Our target is a DUF985 domain-containing protein from a mollusc. The site we will look at runs across several strands and their neighbouring loops, mixing hydrophobic side chains with charged and polar ones. The binder is a nanobody, numbered sequentially along its chain rather than by an antibody convention.

Here is the target: MSAEDREVFKKILNLEPHPEGNLFAIKWIGDRKVNFVEKTQHDGPRNVGSSINTLLTTPDFISWHRVLSDEIYFWHSGGVMKVHFIGKDGRHEFQILGDVLKNNAAQYQVVIPHDVWYAAEVIEGEHVLFSAVVMPGFEFKDWIAGDRGAMIAEFPQHRDLITRLTKNSV

And here is the starting nanobody: QVQLVESGGGLVRTGGSLRLSCAASGSISRILNTKWYRQAPGLQREWIATIWYFGFVRYASSVEGRFTGSRENEETVYLYLNNLEPEDTAVYYCEVRVQRGNRRYWGQGTQVTVSS

Backbone model:
């Protein structure tokens, strides 16, 4: 059932694999360009914003990564997703995305500050349907994948958490 | 009206390379992605690559490592075909998905022929 449901959602929503591990489809890319007033790591102008519809299905997870821009996750339906953060100081924190009527710890929106390491996993139910908005608009060059070895070297106290939520790629 | 033109096909020997392009023109809405497909005679159309507006590219396993996709600008993408084999002989098509109405547009195709 969960594999069949995933294929149904994939077809209905036109979802495709994201390098982070979730399925996604672009909903909106703003056509105006913006620059930061303050100095940032962005290498030039960006679209004003962009958004996706996205599905995370157990046992898949959103692997550790960083984005130069701010992001917000918006819950739509399904289960509960835990969003993990590791700050520059090495402190692990998390927030819960889900139905506030069903889970006292859940939030309908989770804000992901720029330049923080984050990952996500489904902790209740089979899937979580949500949207993500990136401000300013997403470019792949603003996305930094978490390398398992490098992240463990920087945050050895989080070895198990990093290992669990990274892909065993190359 | 959106117009798509594939180009860059041709005849090449085994081990050769070609660069295909897919260029969109006209009053086009923002392109969300460009997909490349190919179809050999008597076979079903095969997806081979997706090039996303934001720069990510995914490949079918049959071509990964040999083909490289890139976005040149908002209207044009390239597909570099390297180490071509006779099995790569097909008509190559691009499909563009645009933001307005989430519509899809197809090009007419460009023939790639790989000889021994």
């Amino acid at each position: 059932m969960s594999a069949e449901d995933r294929e149904v959602f994939k077809k209905i929503l036109n979802l495709e694999p994201h390098p982070e591990g979730n399925l996604f489809a672009i909903k909106w890319i703003g056509d105006r360009k913006v620059n930061f007033v303050e100095k940032t790591q962005h290498d030039g102008p960006r679209n004003v914003g962009s958004s996706i519809n996205t599905l995370l299905t157990t046992p898949d997870f959103i692997s550790w990564h960083r984005v130069l821009s701010d992001e917000i996750y918006f819950w739509h339906s399904g289960g509960v997703m835990k969003v993990h953060f590791i700050g520059k100081d090495g402190r692990h924190e998390f927030q819960i995305l889900g139905d506030v009527l069903k889970n006292n710890a859940a939030q309908y929106q989770v804000v992901i500050p720029h330049d923080v390491w984050y990952a996500a996993e489904v902790i209740e139910g089979e899937h979580v349907l949500f949207s993500a908005v990136v401000m300013p608009g997403f470019e792949f060059k603003d996305w930094i994948a978490g390398d398992r070895g490098a992240m463990i070297a920087e945050f050895p106290q989080h070895r198990d958490l990093i290992t669990r939520l990274t892909k065993n790629s190359v | 009206q959106v117009q798509l033109v594939e180009s860059g096909g041709g005849l090449v020997r085994t081990g050769g390379s070609l660069r295909l392009s897919c260029a969109a023109s006209g009053s086009i809405s923002r392109i969300l992605n460009t997909k490349w497909y190919r179809q050999a005679p008597g076979l079903q159309r095969e997806w081979i690559a997706t090039i996303w507006y934001f720069g990510f590219v995914r490949y079918a396993s049959s071509v990964e490592g040999r083909f490289t996709g890139s976005r040149e600008n908002e209207e044009t993408v390239y597909l570099y075909l390297n180490n071509l084999e006779p099995e790569d002989t097909a008509v190559y098509y691009c499909e563009v998905r645009v933001q307005r109405g989430n519509r899809r547009y197809w090009g007419q195709g460009t023939q790639v022929t790989v000889s021994s």

At the outset, the nanobody's CDR1 lies against target I26, I29 and D31, while CDR2 reaches across P19, F24, I26, F138 and F140. Every structure and binding effect we discuss is a computed prediction, with no measurement behind it. Each candidate is made from the best design so far, which we call the baseline, and is compared with it.

## Candidate 1: L32Y

We begin with L32Y in CDR1, and predicted binding holds. Like the leucine, the tyrosine rests against target I26 and I29, and it adds a hydrogen bond to the backbone of K27. Elsewhere, binder R58 gains a hydrogen bond to the backbone of target P17, while binder Y53 picks up I26 but loses its bond to N47. The gains and the loss may simply cancel. We keep leucine.

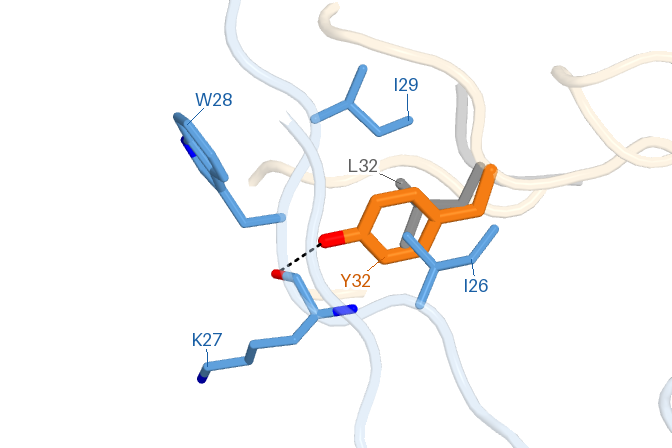
L32Y beside target I26, K27, W28 and I29, with the old side chain gray, the new one orange and the target's residues blue, as in all the close-ups. The close-ups each come from a single predicted structure, whose polar contacts are dashed; the description keeps to bonds found in a majority of the models.

## Candidate 2: F56L

After F56L in CDR2, the binder shows a predicted gain in affinity over the baseline. The phenylalanine contacts target P19 and F140. Leucine keeps both and also reaches F24, so a branched aliphatic side chain may settle among these rings more comfortably than another rigid ring does. F56L goes into the baseline.

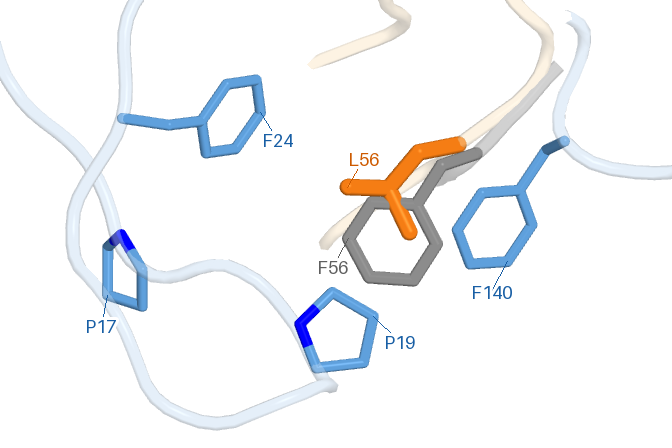
F56L with target P17, P19, F24 and F140.

## Candidate 3: T50Q+Q99M

With T50Q in CDR2 and Q99M in CDR3, the complex is expected to form less readily. Glutamine at 50 makes a hydrogen bond to target E16, which threonine only grazes. Methionine at 99 touches target I29, but gives up the glutamine's contact with W28 and its hydrogen bond to the I29 backbone. Binder R30, L32 and Y53 also lose some contacts. Losing a polar anchor is a plausible cost, though we cannot separate the mutations. Neither is kept.

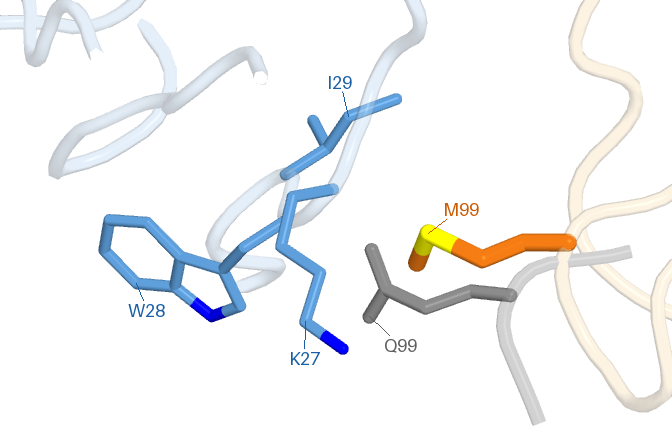
Q99M with target K27, W28 and I29.

## Candidate 4: N102G

Under N102G in CDR3, modelled binding is worse. The asparagine only brushes target N14, and glycine has no lasting contact at all. Binder Y53 also stops resting against target N47. So little changes at position 102 that the cause may be indirect, perhaps a loop loosened by glycine. Asparagine stays.

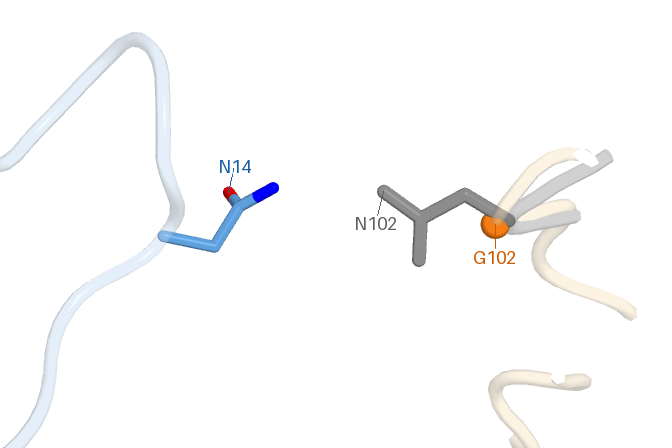
N102G near target N14.

## Candidate 5: R30I

Now we take R30I in CDR1, and predicted binding improves. Arginine lies against target I29 and D31 and donates a hydrogen bond to the backbone of G30. Isoleucine loses that bond but keeps both neighbours, and over in CDR2, binder F54 gains contact with target S50 and I52. A compact hydrophobic group probably suits I29 better than a flexible charged one, and it may help F54 seat itself. The baseline now carries R30I+F56L.

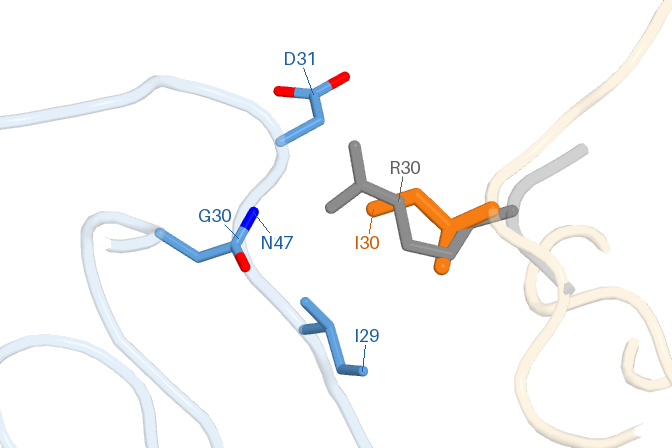
R30I with target I29, G30, D31 and N47.

## Candidate 6: R58T

After R58T in CDR2, we see a computed loss in affinity relative to the baseline. Here the arginine forms a salt bridge with target E16 and leans on P17. Threonine, short and uncharged, keeps neither contact, which likely explains the loss. We retain arginine.

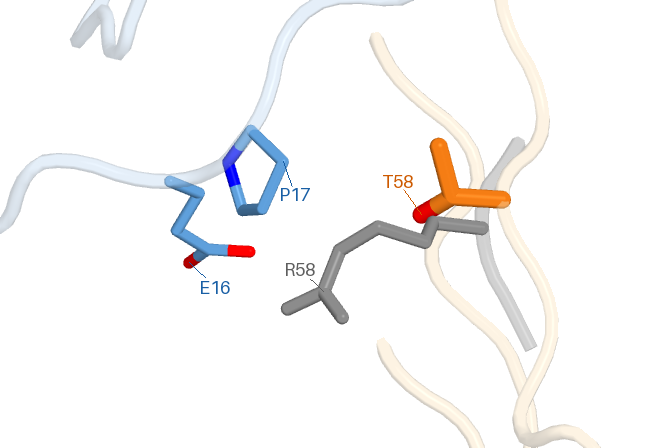
R58T with target E16 and P17.

## Candidate 7: L56F+R58F

With L56F+R58F, both in CDR2, the complex is predicted to form less readily. The restored phenylalanine at 56 adds target H18 and F138 to the leucine's contacts, and the one at 58 spreads over P17, H18 and P19. But the salt bridge to E16 goes, and binder L32 slips off target I29. Notice that touching more of the target need not help. The result fits the earlier preferences for leucine at 56 and arginine at 58, and both stay.

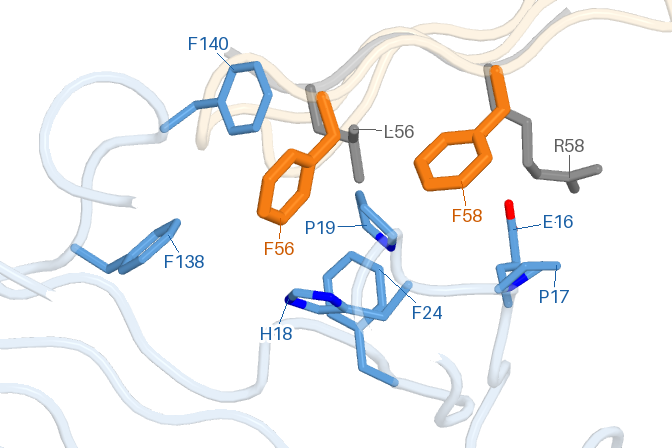
L56F+R58F with target E16, P17, H18, P19, F24, F138 and F140.

## Candidate 8: W52N+F54N

Under W52N+F54N in CDR2, predicted binding is worse. The tryptophan covers target E16, F24 and I26, which asparagine hardly reaches. At 54, asparagine keeps I26, F138 and the backbone-to-backbone hydrogen bond with F140, but loses I29, S50 and I52. Small polar groups probably leave this hydrophobic surface poorly covered, although we cannot say which mutation costs more. The baseline keeps both rings.

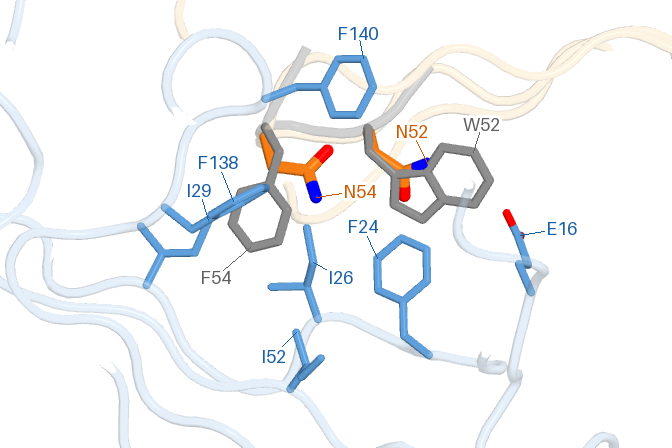
W52N+F54N with target E16, F24, I26, I29, I52, F138 and F140.

## Candidate 9: N102D

Next is N102D in CDR3, and modelled binding holds. Aspartate loses the asparagine's faint touch on target N14. Meanwhile binder R97 gains a hydrogen bond to the backbone of target I26, and binder F54 loses S50. Since aspartate is tolerated and glycine is not, this position may matter more for loop shape than for contact. The baseline is unchanged.

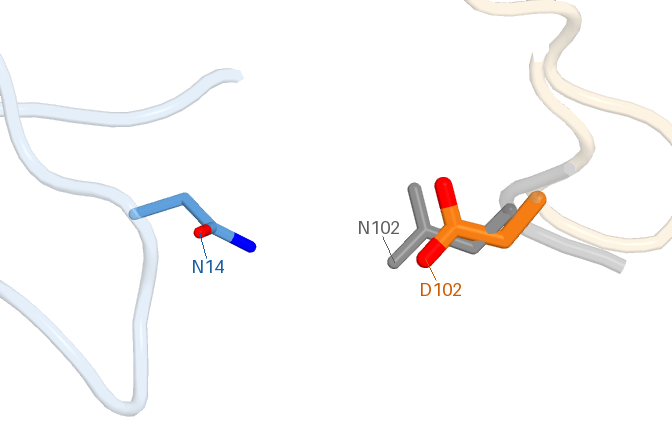
N102D near target N14.

## Candidate 10: I30V+Y53W

After I30V in CDR1 and Y53W in CDR2, the binder is expected to lose affinity relative to the baseline. Valine still meets target I29 but no longer reaches D31. Tryptophan reproduces the tyrosine's contacts with I29 and N47, hydrogen bond included, while binder F54 loses target S50. The shorter side chain at 30 is one suspect, but the bulkier ring could also contribute. We carry neither forward.

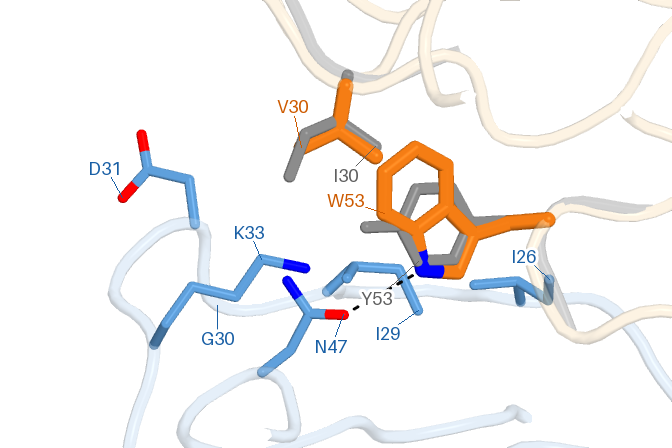
I30V+Y53W with target I26, I29, G30, D31, K33 and N47.

## Candidate 11: G55R+L56M

With G55R+L56M in CDR2, the complex is predicted to form more readily. Glycine just skims target F140, and arginine is only loosely in touch with E139 and F140. Methionine meets the same P19, F24 and F140 as leucine, and binder L32 loses target I29. These contacts do not explain the gain. A positive charge near E139 might help, as might methionine's flexibility, but neither is tested alone. Both join R30I in the baseline.

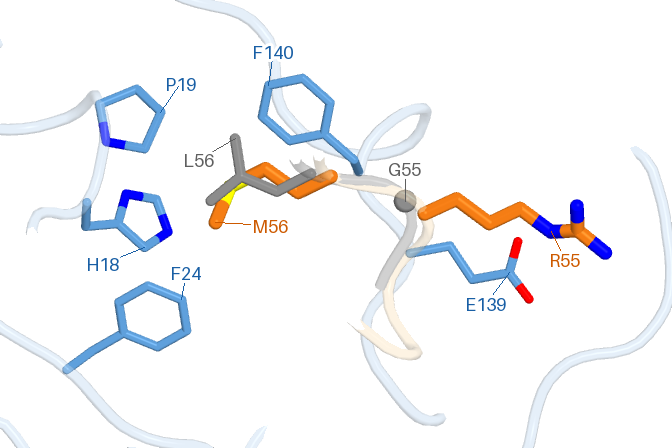
G55R+L56M with target H18, P19, F24, E139 and F140.

## Candidate 12: I30S

Under I30S in CDR1, predicted binding is much worse. Isoleucine sits against target I29 and D31, but with serine the binder cannot be placed reliably, so we have no new contacts to read. Serine lacks the hydrocarbon bulk that isoleucine, valine and even the stem of arginine offer, and I29 probably needs that cover. Isoleucine remains.

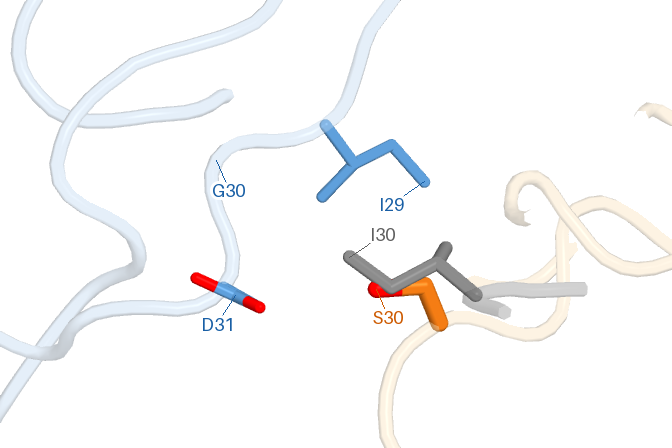
I30S with target I29, G30 and D31.

## Candidate 13: Y53V

We turn to Y53V in CDR2, and computed binding worsens. Tyrosine spans target I29 and N47 and forms a hydrogen bond with the latter. Valine retains only I29, and the salt bridge from framework E74 to target K33 disappears too. The position seems to need both reach and a polar tip, so tyrosine stays.

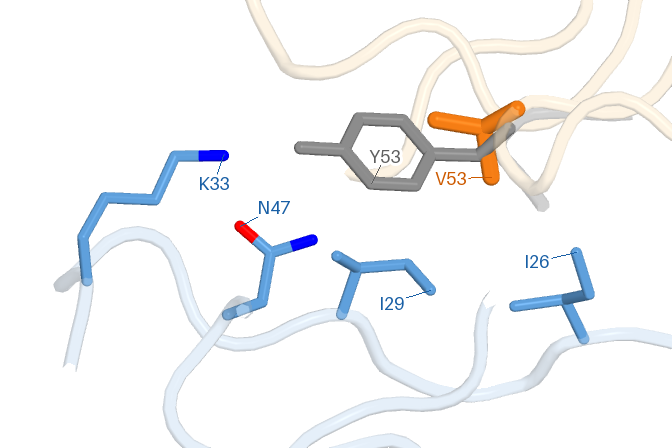
Y53V with target I26, I29, K33 and N47.

## Candidate 14: F54I+R55Y

After F54I+R55Y in CDR2, predicted affinity is about level with the baseline. Isoleucine keeps target I26, F138 and the backbone bond to F140, but gives up F24, I29, S50 and I52. Tyrosine at 55 settles against E139, which arginine only grazes. That may offset the missing ring at 54, though the pair cannot prove it. The baseline stands.

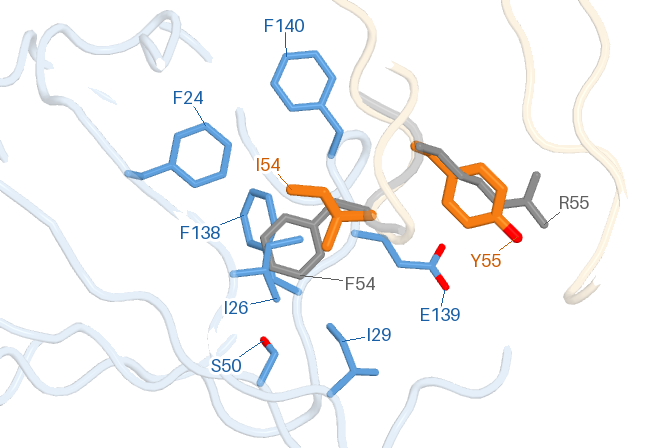
F54I+R55Y with target F24, I26, I29, S50, F138, E139 and F140.

## Candidate 15: Y53L+F54R

With Y53L+F54R in CDR2, the complex is expected to form far less readily. No trustworthy arrangement emerges, so we can only reason from the baseline. Leucine cannot supply the tyrosine's hydrogen bond to target N47, and arginine would bring a charge among F24, I26, I29, I52 and F138. Either could be costly, and neither is kept.

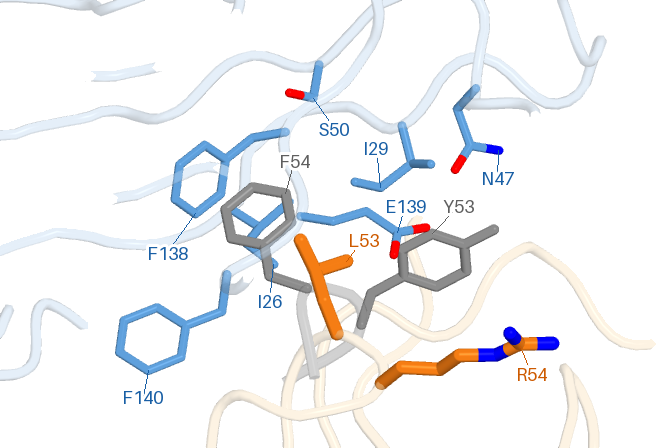
Y53L+F54R laid onto the baseline's pose, with target I26, I29, N47, S50, F138, E139 and F140.

## Candidate 16: F54L

Under F54L alone, modelled binding is much worse. Leucine preserves target I26, F138 and the backbone bond to F140, while losing F24, I29, S50 and I52. Hydrophobicity by itself is apparently insufficient, and the broad ring probably fills this patch better. Yet isoleucine loses the same contacts in candidate 14 without a predicted penalty, so its different branching or the accompanying R55Y may matter. We keep phenylalanine.

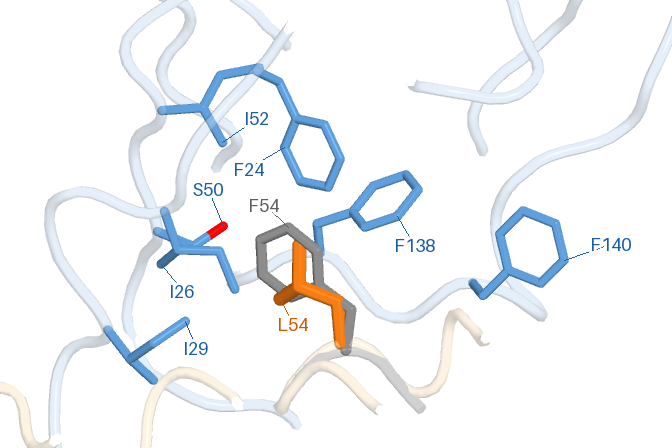
F54L with target F24, I26, I29, S50, I52, F138 and F140.

## Candidate 17: Y53E+F54I

Here we have Y53E+F54I in CDR2, and predicted binding worsens sharply. Glutamate keeps target I29 and a hydrogen bond to N47, but no longer lies snugly against N47. Isoleucine again gives up F24, I29, S50 and I52, and binder E74 loses its salt bridge with target K33. Compared with candidate 14, this design has an acid at 53 and no tyrosine at 55, and either could account for the difference. The baseline is unchanged.

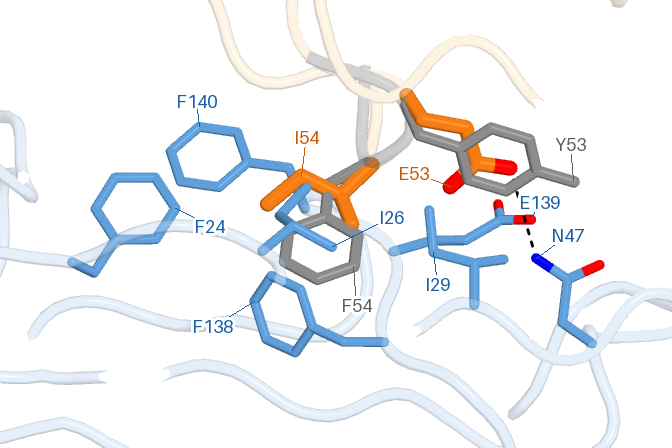
Y53E+F54I with target F24, I26, I29, N47, F138, E139 and F140.

## Candidate 18: K35P

After K35P in CDR1, the binder shows a predicted loss in affinity. Lysine forms a salt bridge with target E16, whereas proline makes no persistent contact and may also strain the backbone. Binder R55 gains a salt bridge with target E139, but that apparently does not compensate. Lysine stays.

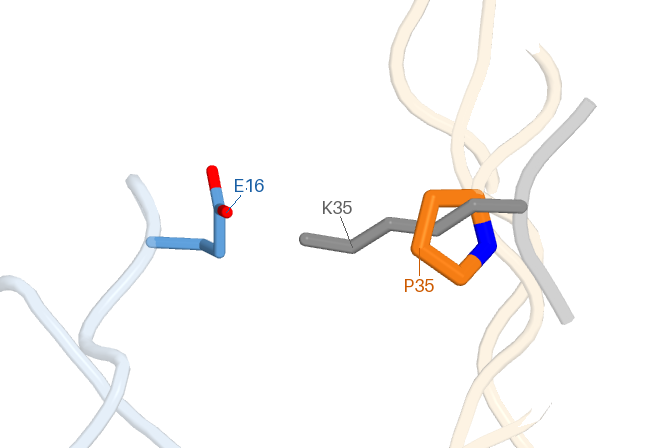
K35P with target E16.

## The overall best

The best design is candidate 11, which differs from the start by R30I+G55R+F56M. Its predicted binding is far better than the starting nanobody's, and its interface is modelled with confidence.

Here is its sequence: QVQLVESGGGLVRTGGSLRLSCAASGSISIILNTKWYRQAPGLQREWIATIWYFRMVRYASSVEGRFTGSRENEETVYLYLNNLEPEDTAVYYCEVRVQRGNRRYWGQGTQVTVSS

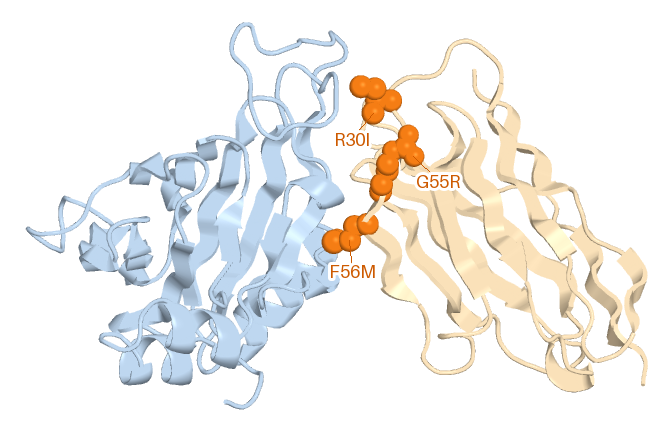
The whole final complex, with the target pale blue, the binder pale orange and the side chains that differ from the start as orange spheres.

So what does this target want? The predictions favor a hydrophobic centre supplied mainly by CDR2. Binder W52 covers target F24 and I26, and F54 spans F24, I26, I29, I52 and F138 while its backbone bonds to F140. Aromatic rings are the safest choice at both, although isoleucine at 54 is tolerated alongside tyrosine at 55. At 56, leucine, or methionine paired with R55, suits target P19, F24 and F140. Target I29 is best served by isoleucine at 30 and tyrosine at 53, which also bonds to N47.

Around that centre, the predictions favor long, positive side chains at binder 35 and 58, near target E16 and P17. Binder Q99 bonds to the backbone of target I29 and E74 pairs with K33, though neither is tested alone. They argue against serine at 30, a short side chain at 53 or 58, leucine at 54, proline at 35 and glycine at 102. Above all, they discourage replacing the central CDR2 rings with small polar or charged groups.